# A nanobody against a putative PIN family toxin

The target is a putative PIN family toxin component of a toxin-antitoxin system from unclassified Candidatus Omnitrophota.

Target sequence, possibly a single domain: MKAAIDTNVIVSGLIKSPSCRKVIRALEKKEFVAVVSPAIISELVGVISRPKFKGAINQEIASKIVYALKSQALLVRPSVKIDAIKADPDDNMFLEAAITAKANVIVSMDKHLLALVTFRNIPIVLPEEFLKRLHRACR

Starting nanobody, numbered sequentially along the chain: QVQLVESGGGLVQAGDSLRLSCAASGRTSSISVMGWFRQAPGKERERVASIFSSDGSTDYADSVKGRFTISRDNAKRTLYLQMNTLKPEDTAVYYCAANDSSGDLYWGQGTQVTVSS

Here is the predicted structure of the unmutated complex.
Amino acid sequence: MKAAIDTNVIVSGLIKSPSCRKVIRALEKKEFVAVVSPAIISELVGVISRPKFKGAINQEIASKIVYALKSQALLVRPSVKIDAIKADPDDNMFLEAAITAKANVIVSMDKHLLALVTFRNIPIVLPEEFLKRLHRACR
Amino acid sequence: QVQLVESGGGLVQAGDSLRLSCAASGRTSSISVMGWFRQAPGKERERVASIFSSDGSTDYADSVKGRFTISRDNAKRTLYLQMNTLKPEDTAVYYCAANDSSGDLYWGQGTQVTVSS
């Protein structure tokens, strides 16, 4: 299963979210293939470095996740531009990566992405919904 | 499983109102978000409006804001789209869609809306 993961899911899993932490655990166990782009990795690295997350995030775990994404994820370089999200244009990069990699699912907690319901037949789901989908596929 | 059946489409004149219904059946308690989509001939399918089960919050495409209203009746397990001040560019097949709590996506068969000038 290929999944494009919103950076907010990863950041929330590094802080305290139980469902987002399980998504990180599933990534570490190689239970799915994460889809990323250079823009997505750059945003994640930038966000975990912000002062307001200093001390809230275990930096050893954060470094392991960035390493896992760089070493295990399907890296794509989208040539398509998508402007489906106007309120937060940075979210469009997840749609671009998902389409380019032919991802099976987009995982997010952002209501702007979730409000799309689906994008070009790729469902946009919450972390707990993703985990249910993943557990069915792994059996 | 969830099954979705749209109704209420038809031929109307510009400026008229029309209400679409989407009857949901099956395991509807697992639905996390529902939406209306439309597809005009020769165009990509586009999202029109969506509503979240968790808090009832809504989101609209810019082209329909202020004219269309999405709503849901949980007792009847029915999603509605109230379409006011219809324009010829609203002519399309309208589809109901839902994600469930297991991440599965469901579609209705669609209902035709035709707005004549």

All structures and effects on binding here are computed, not measured.

## The CDR3 and CDR2 loops

The first step changes the nanobody's leucine 105 to valine in CDR3, and predicted affinity rises. Leu105 rests against the target's Thr118, whereas the shorter valine only grazes Val117 and Pro123. The nanobody also loses hydrogen bonds from Asn99 to the target's Val117 backbone and from Trp107 to its Asn121, so the contacts do not explain the gain. This variant becomes the working design.

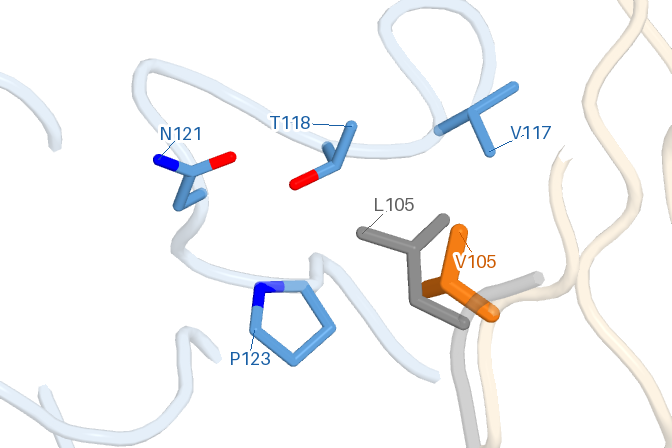
Leucine 105 to valine, with the old side chain in gray, the new one in orange, and the target's Val117, Thr118, Asn121 and Pro123 in blue. Only one of the repeated predictions is pictured each time, with dashes for its possible hydrogen bonds; the description keeps to bonds found in a majority of the models.

Next come two CDR2 changes together, serine 50 to arginine and aspartate 55 to serine. They are predicted to weaken binding sharply. Ser50 touches the target's Ala115 and hydrogen-bonds to its backbone, while Asp55 forms a salt bridge with its Lys111. The variant cannot be placed reliably on the target. Arginine may crowd a space suited to serine, and Ser55 lacks the charge for a salt bridge, but this step cannot separate the two effects. Both are dropped.

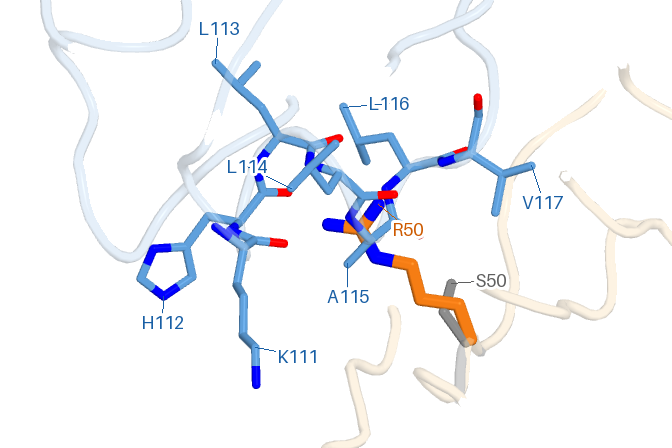
Serine 50 to arginine, laid onto the earlier pose beside target residues Lys111 through Val117.

Changing serine 54 to aspartate, also in CDR2, leaves predicted affinity about the same. The serine has no consistent partner, and the aspartate forms a salt bridge with the target's Lys111. The nanobody's Val105 also gains contact with the target's Thr118, while its Asp62 loses contact with Lys86. Since Asp55 already pairs with Lys111, another acid may add little. The working design keeps Ser54.

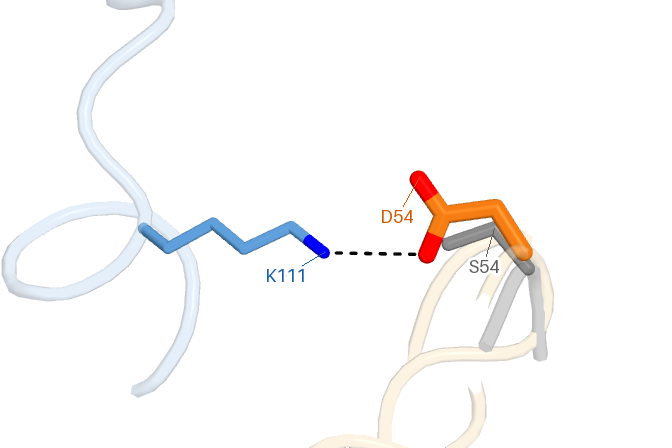
Serine 54 to aspartate beside the target's Lys111.

With asparagine 99 to aspartate and serine 102 to glutamate, both in CDR3, predicted affinity falls steeply. Asn99 hydrogen-bonds to the target's Ile124 backbone, and Ser102 brushes its Glu129, Lys132, Arg133 and Arg136. No dependable binding geometry emerges for the variant. Aspartate lacks asparagine's hydrogen-bond donor, and either new acid could be repelled by Glu129, so either might be responsible. Neither is kept.

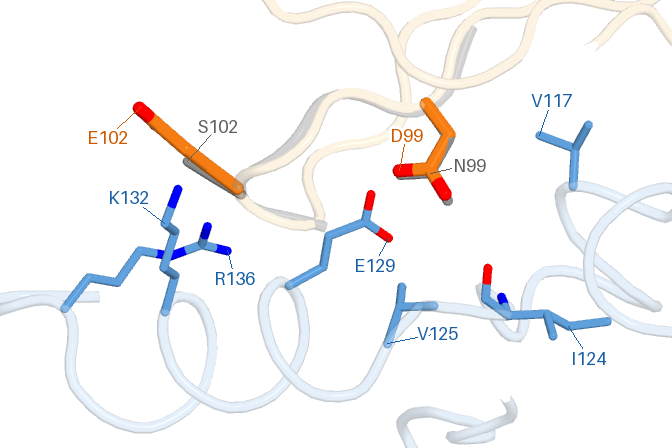
Asparagine 99 to aspartate and serine 102 to glutamate, laid onto the earlier pose near the target's Ile124, Glu129, Lys132 and Arg136.

## Around the target's Lys111 and Ala115

The next step combines valine 33 to isoleucine in CDR1 with serine 54 to aspartate, and is predicted to strengthen binding. Val33 touches the target's Val117, and isoleucine, one carbon larger, reaches Ala115 as well. Asp54 again pairs with Lys111. In CDR3, Ser102 and Asp104 gain polar contacts with the target's Arg133 and Val105 settles against its Val117, although Asn99 loses its bond to Ile124.

Asp54 made little difference alone, so the gain probably comes from the added nonpolar contact of Ile33, by itself or in combination with the acid. Both changes enter the working design.

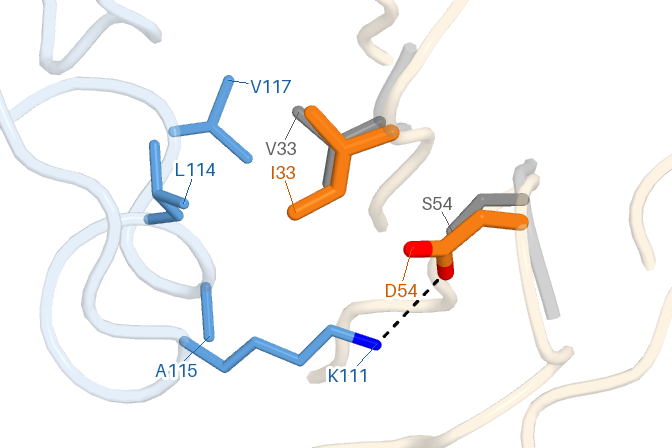
Valine 33 to isoleucine and serine 54 to aspartate, with the target's Lys111, Leu114, Ala115 and Val117.

Phenylalanine 52 to tyrosine, in CDR2, is predicted to weaken binding greatly. The phenyl ring lies against the target's Lys111, Leu114 and Ala115, and with tyrosine the nanobody's position becomes uncertain. The only addition is a hydroxyl, which suggests that this spot has no room or no partner for a polar tip on the ring. Phe52 stays.

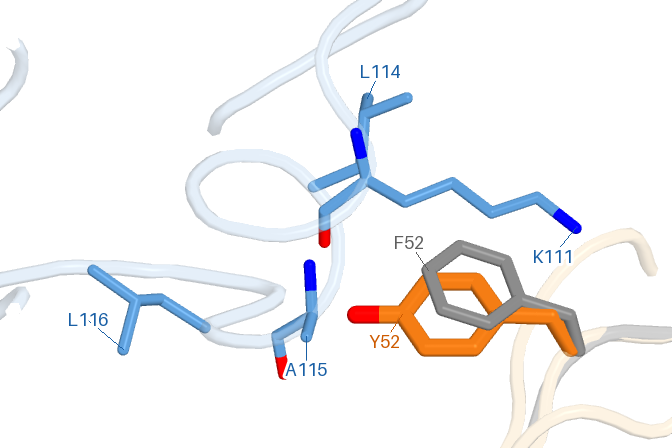
Phenylalanine 52 to tyrosine, laid onto the earlier pose with the target's Lys111, Leu114, Ala115 and Leu116.

Predicted affinity also falls a long way when aspartate 59 changes to tyrosine, further along CDR2. Asp59 touches the target's Ala115, while the tyrosine variant gives no trustworthy complex. A large ring may not fit so close to the target's helix, though the loss of charge could matter too. The change is discarded.

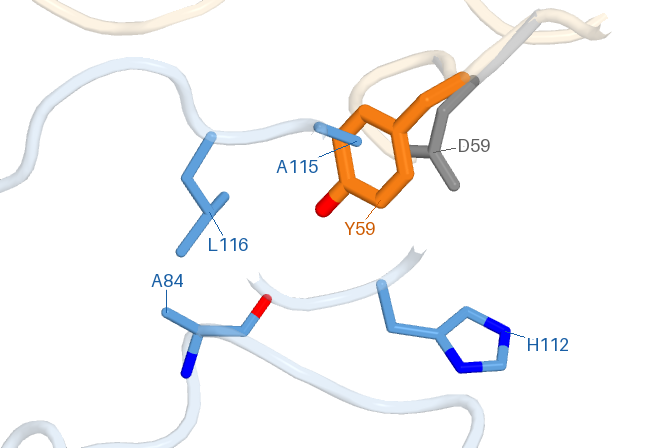
Aspartate 59 to tyrosine, laid onto the earlier pose near the target's Ala84, His112, Ala115 and Leu116.

Aspartate 55 to serine, now on its own, is predicted to weaken binding. The salt bridge with the target's Lys111 gives way to a glancing contact, and the nanobody's Ser57 loses its hydrogen bond to the same lysine. Some CDR3 contacts rearrange too. Asp54 is present but apparently cannot make up for the loss, so the two acidic positions do not seem interchangeable. The working design retains Asp55.

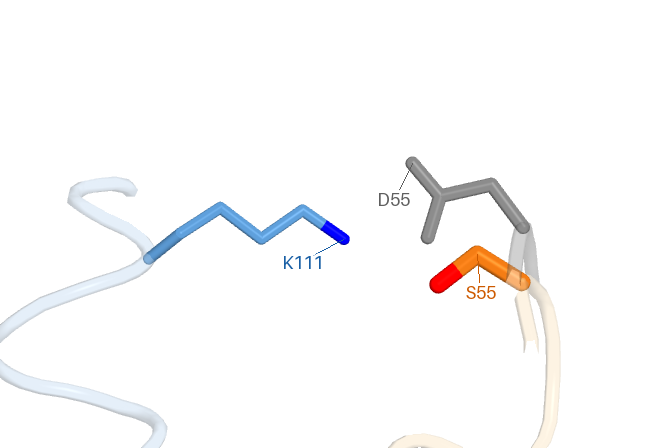
Aspartate 55 to serine beside the target's Lys111.

## CDR3 and the nonpolar contacts of CDR1 and CDR2

When serine 101 changes to arginine in CDR3, predicted affinity falls. The serine sits against the target's Lys132, whereas arginine only skims Glu128, Glu129 and Lys132, forming no salt bridge with either acid. The nanobody's Ser102 shifts its backbone hydrogen bond from the target's Arg133 to Arg136, and Asp104 loses its salt bridge with Arg133. A long, positive side chain may unsettle the loop among these basic residues. Ser101 remains.

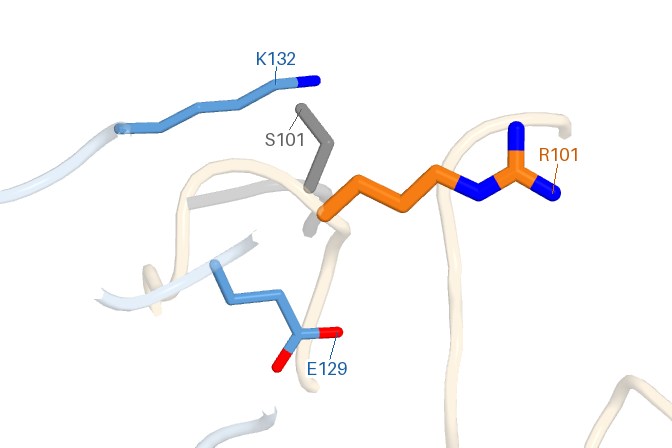
Serine 101 to arginine near the target's Glu129 and Lys132.

Isoleucine 33 to methionine in CDR1, paired with aspartate 104 to tyrosine in CDR3, brings a large fall in predicted affinity. Ile33 covers the target's Ala115 and Val117, and Asp104 forms salt bridges with its Arg133 and Arg136. How the variant would sit is unresolved. It trades a compact side chain for a flexible one and removes a complementary charge, and either could be costly. Neither change goes forward.

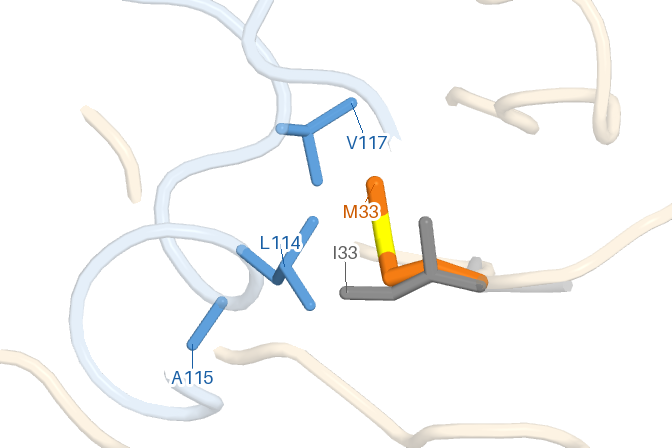
Isoleucine 33 to methionine, laid onto the earlier pose by the target's Leu114, Ala115 and Val117.

Back in CDR2, phenylalanine 52 to isoleucine is predicted to weaken binding severely. No reliable arrangement replaces the ring's contacts with the target's Lys111, Leu114 and Ala115. Isoleucine is hydrophobic too, so taken with the tyrosine result, this suggests a need for a flat, wholly nonpolar ring. The working design is unchanged.

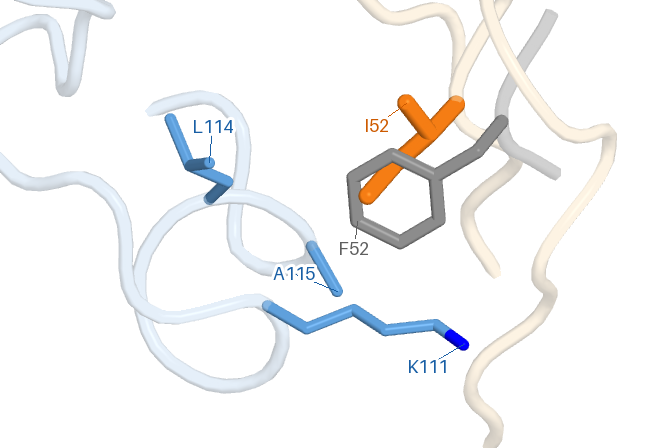
Phenylalanine 52 to isoleucine with the target's Lys111, Leu114 and Ala115.

The following step changes isoleucine 33 to leucine in CDR1, and predicted affinity falls dramatically. Ile33 fits against the target's Ala115 and Val117, but the leucine variant finds no convincing placement. The two side chains are the same size, so shape is the likely issue: valine and isoleucine both branch next to the backbone, while leucine branches one carbon further out. Ile33 is kept.

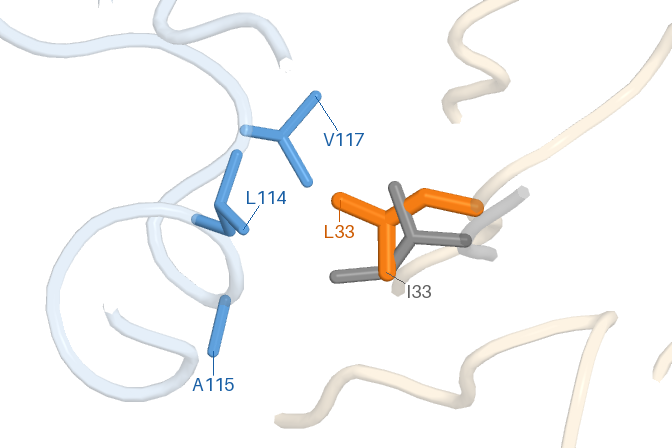
Isoleucine 33 to leucine with the target's Leu114, Ala115 and Val117.

Aspartate 100 to histidine, in CDR3, is predicted to weaken binding. Both side chains make only marginal contact with the target's Glu129. The differences lie elsewhere, including lost contacts from the nanobody's Phe37 to the target's Thr118 and from Ser102 and Asp104 to its Arg133, alongside some new hydrogen bonds. The effect may be indirect, through the shape of the loop. Asp100 stays.

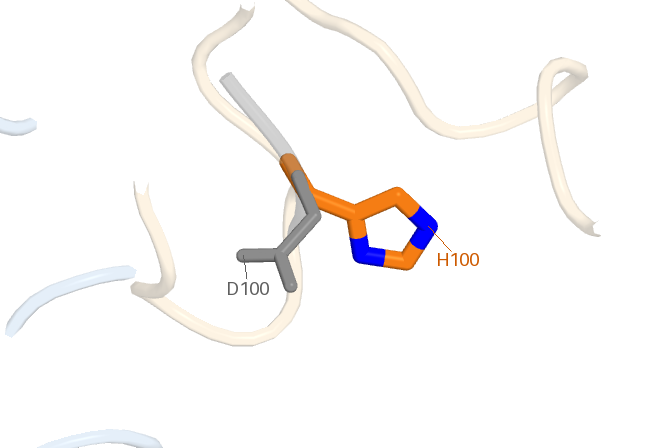
Aspartate 100 to histidine, with no target residue close enough to be drawn.

## Position 99 in CDR3

Changing asparagine 99 to arginine is predicted to strengthen binding. In the working design, Asn99 merely brushes the target's Glu129. Arginine lies against the target's Leu114 and hydrogen-bonds to the backbones of Leu114 and Ile124. Its length and its donor-rich tip plausibly let it reach backbone carbonyls that asparagine cannot span.

The whole nanobody also shifts. Its Ile33 moves from the target's Val117 onto Lys111 and Leu114, its Phe37 trades Thr118 for Leu116, and its Ser32 loses a hydrogen bond to Glu129. Arg99 joins the working design.

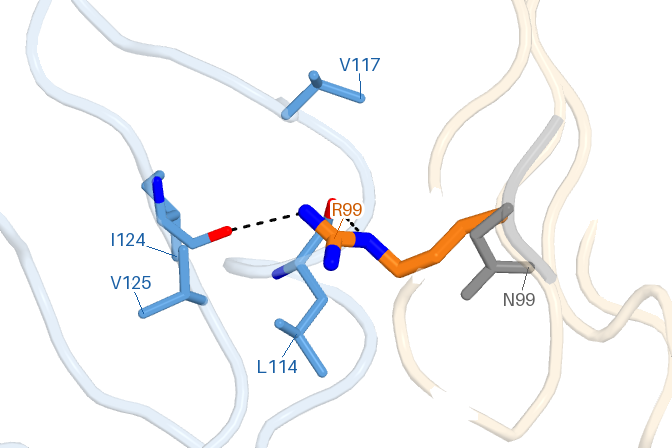
Asparagine 99 to arginine, with the old binder laid onto the new pose beside the target's Leu114, Val117, Ile124 and Val125.

From there, arginine 99 to methionine makes predicted affinity fall. Methionine keeps the contact with the target's Leu114 but cannot donate the hydrogen bonds to the Leu114 and Ile124 backbones. This suggests that arginine's polar tip contributes beyond what a long side chain alone provides, and the methionine is not adopted.

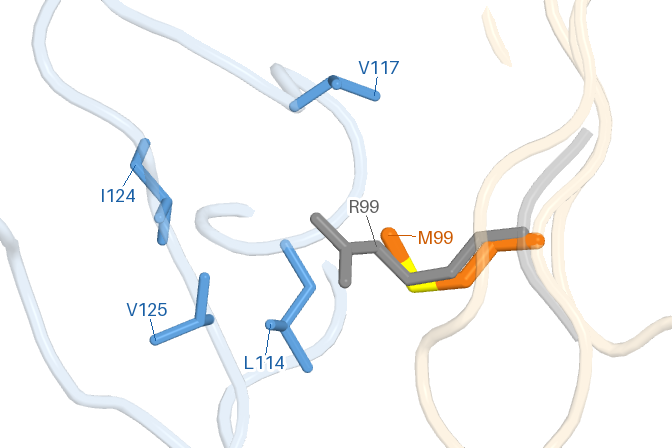
Arginine 99 to methionine with the target's Leu114, Val117, Ile124 and Val125.

For arginine 99 to tryptophan, the prediction is much weaker binding. Arginine's contacts with the target's Leu114 and Ile124 give way to a poorly defined complex. A broad, rigid ring with a lone donor probably cannot follow the same path as a slender chain. Arg99 remains.

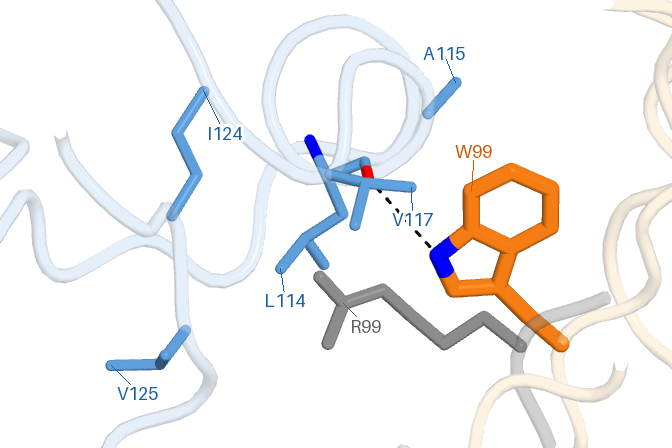
Arginine 99 to tryptophan with the target's Leu114, Ala115, Val117, Ile124 and Val125.

## CDR2 against the target's helix

Phenylalanine 52 to proline sends predicted affinity far down. In the shifted pose, Phe52 covers the target's Lys111, His112 and Ala115, while proline reaches only Lys111. Besides covering less of the helix, proline may distort the loop. The nanobody's Asp62 no longer sits close to the like-charged Asp83 of the target, but any relief appears insufficient. Phe52 is retained.

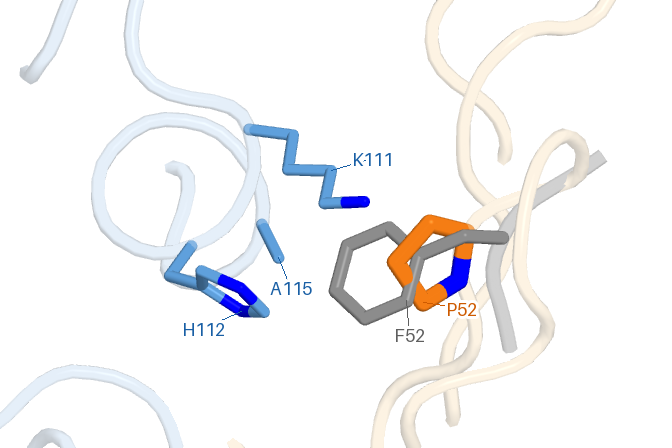
Phenylalanine 52 to proline with the target's Lys111, His112 and Ala115.

Serine 50 to methionine is predicted to weaken binding substantially. Ser50 now has only light contact with the target's Ala115, whereas methionine presses against it, and the nanobody's Asp62 again moves away from the target's Asp83. Both look favorable, so the contacts do not account for the loss. Crowding is one possibility, which would also fit the earlier variant carrying Arg50. The working design keeps serine.

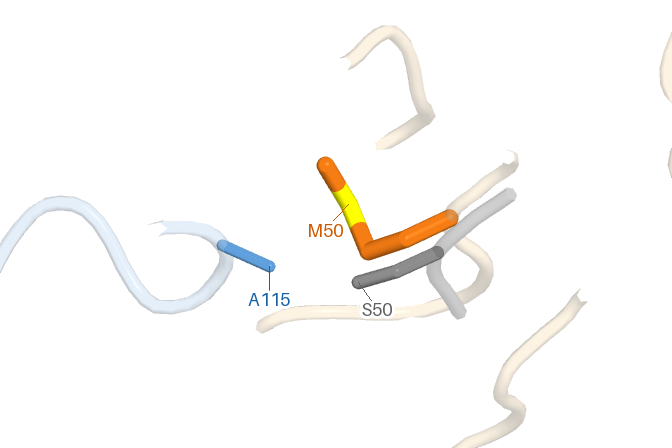
Serine 50 to methionine beside the target's Ala115.

## What this target wants from a binder

The best design overall carries Ile33, Asp54, Arg99 and Val105. Its modelled interface is well defined, and its predicted affinity is far above that of the starting nanobody.

Final sequence: QVQLVESGGGLVQAGDSLRLSCAASGRTSSISIMGWFRQAPGKERERVASIFSDDGSTDYADSVKGRFTISRDNAKRTLYLQMNTLKPEDTAVYYCAARDSSGDVYWGQGTQVTVSS

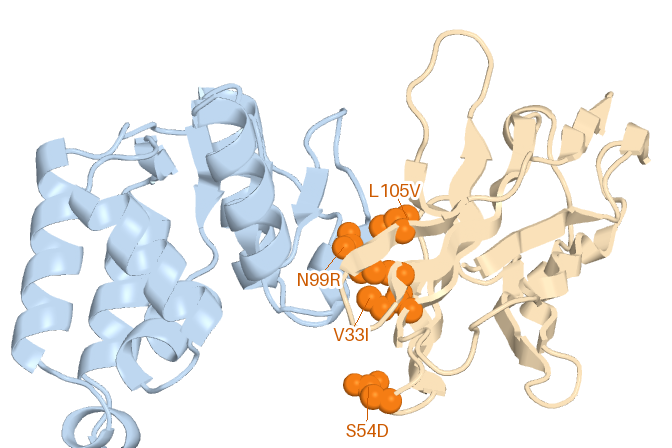
The final complex, with the target in pale blue, the nanobody in pale orange, and side chains that differ from the start as orange spheres.

The predictions favor close, shape-matched contact with the target from Lys111 to Val117. On the nanobody, that means phenylalanine at 52 and a beta-branched residue at 33, preferably isoleucine, with Val105 and the framework's Phe37 and Trp107 against the target's Val117. They also favor a long hydrogen-bond donor, arginine, at 99 to reach the target's Leu114 and Ile124 backbones, and aspartate at 55 to pair with its Lys111. Asp54 pairs with that lysine too, but shows no clear benefit alone.

The same predictions argue against bulky replacements for the nanobody's Ser50 and Asp59, against tyrosine, isoleucine or proline at 52, and against leucine at 33. In CDR3, they disfavor giving up Arg99 for methionine or tryptophan, as well as histidine at 100 and arginine at 101.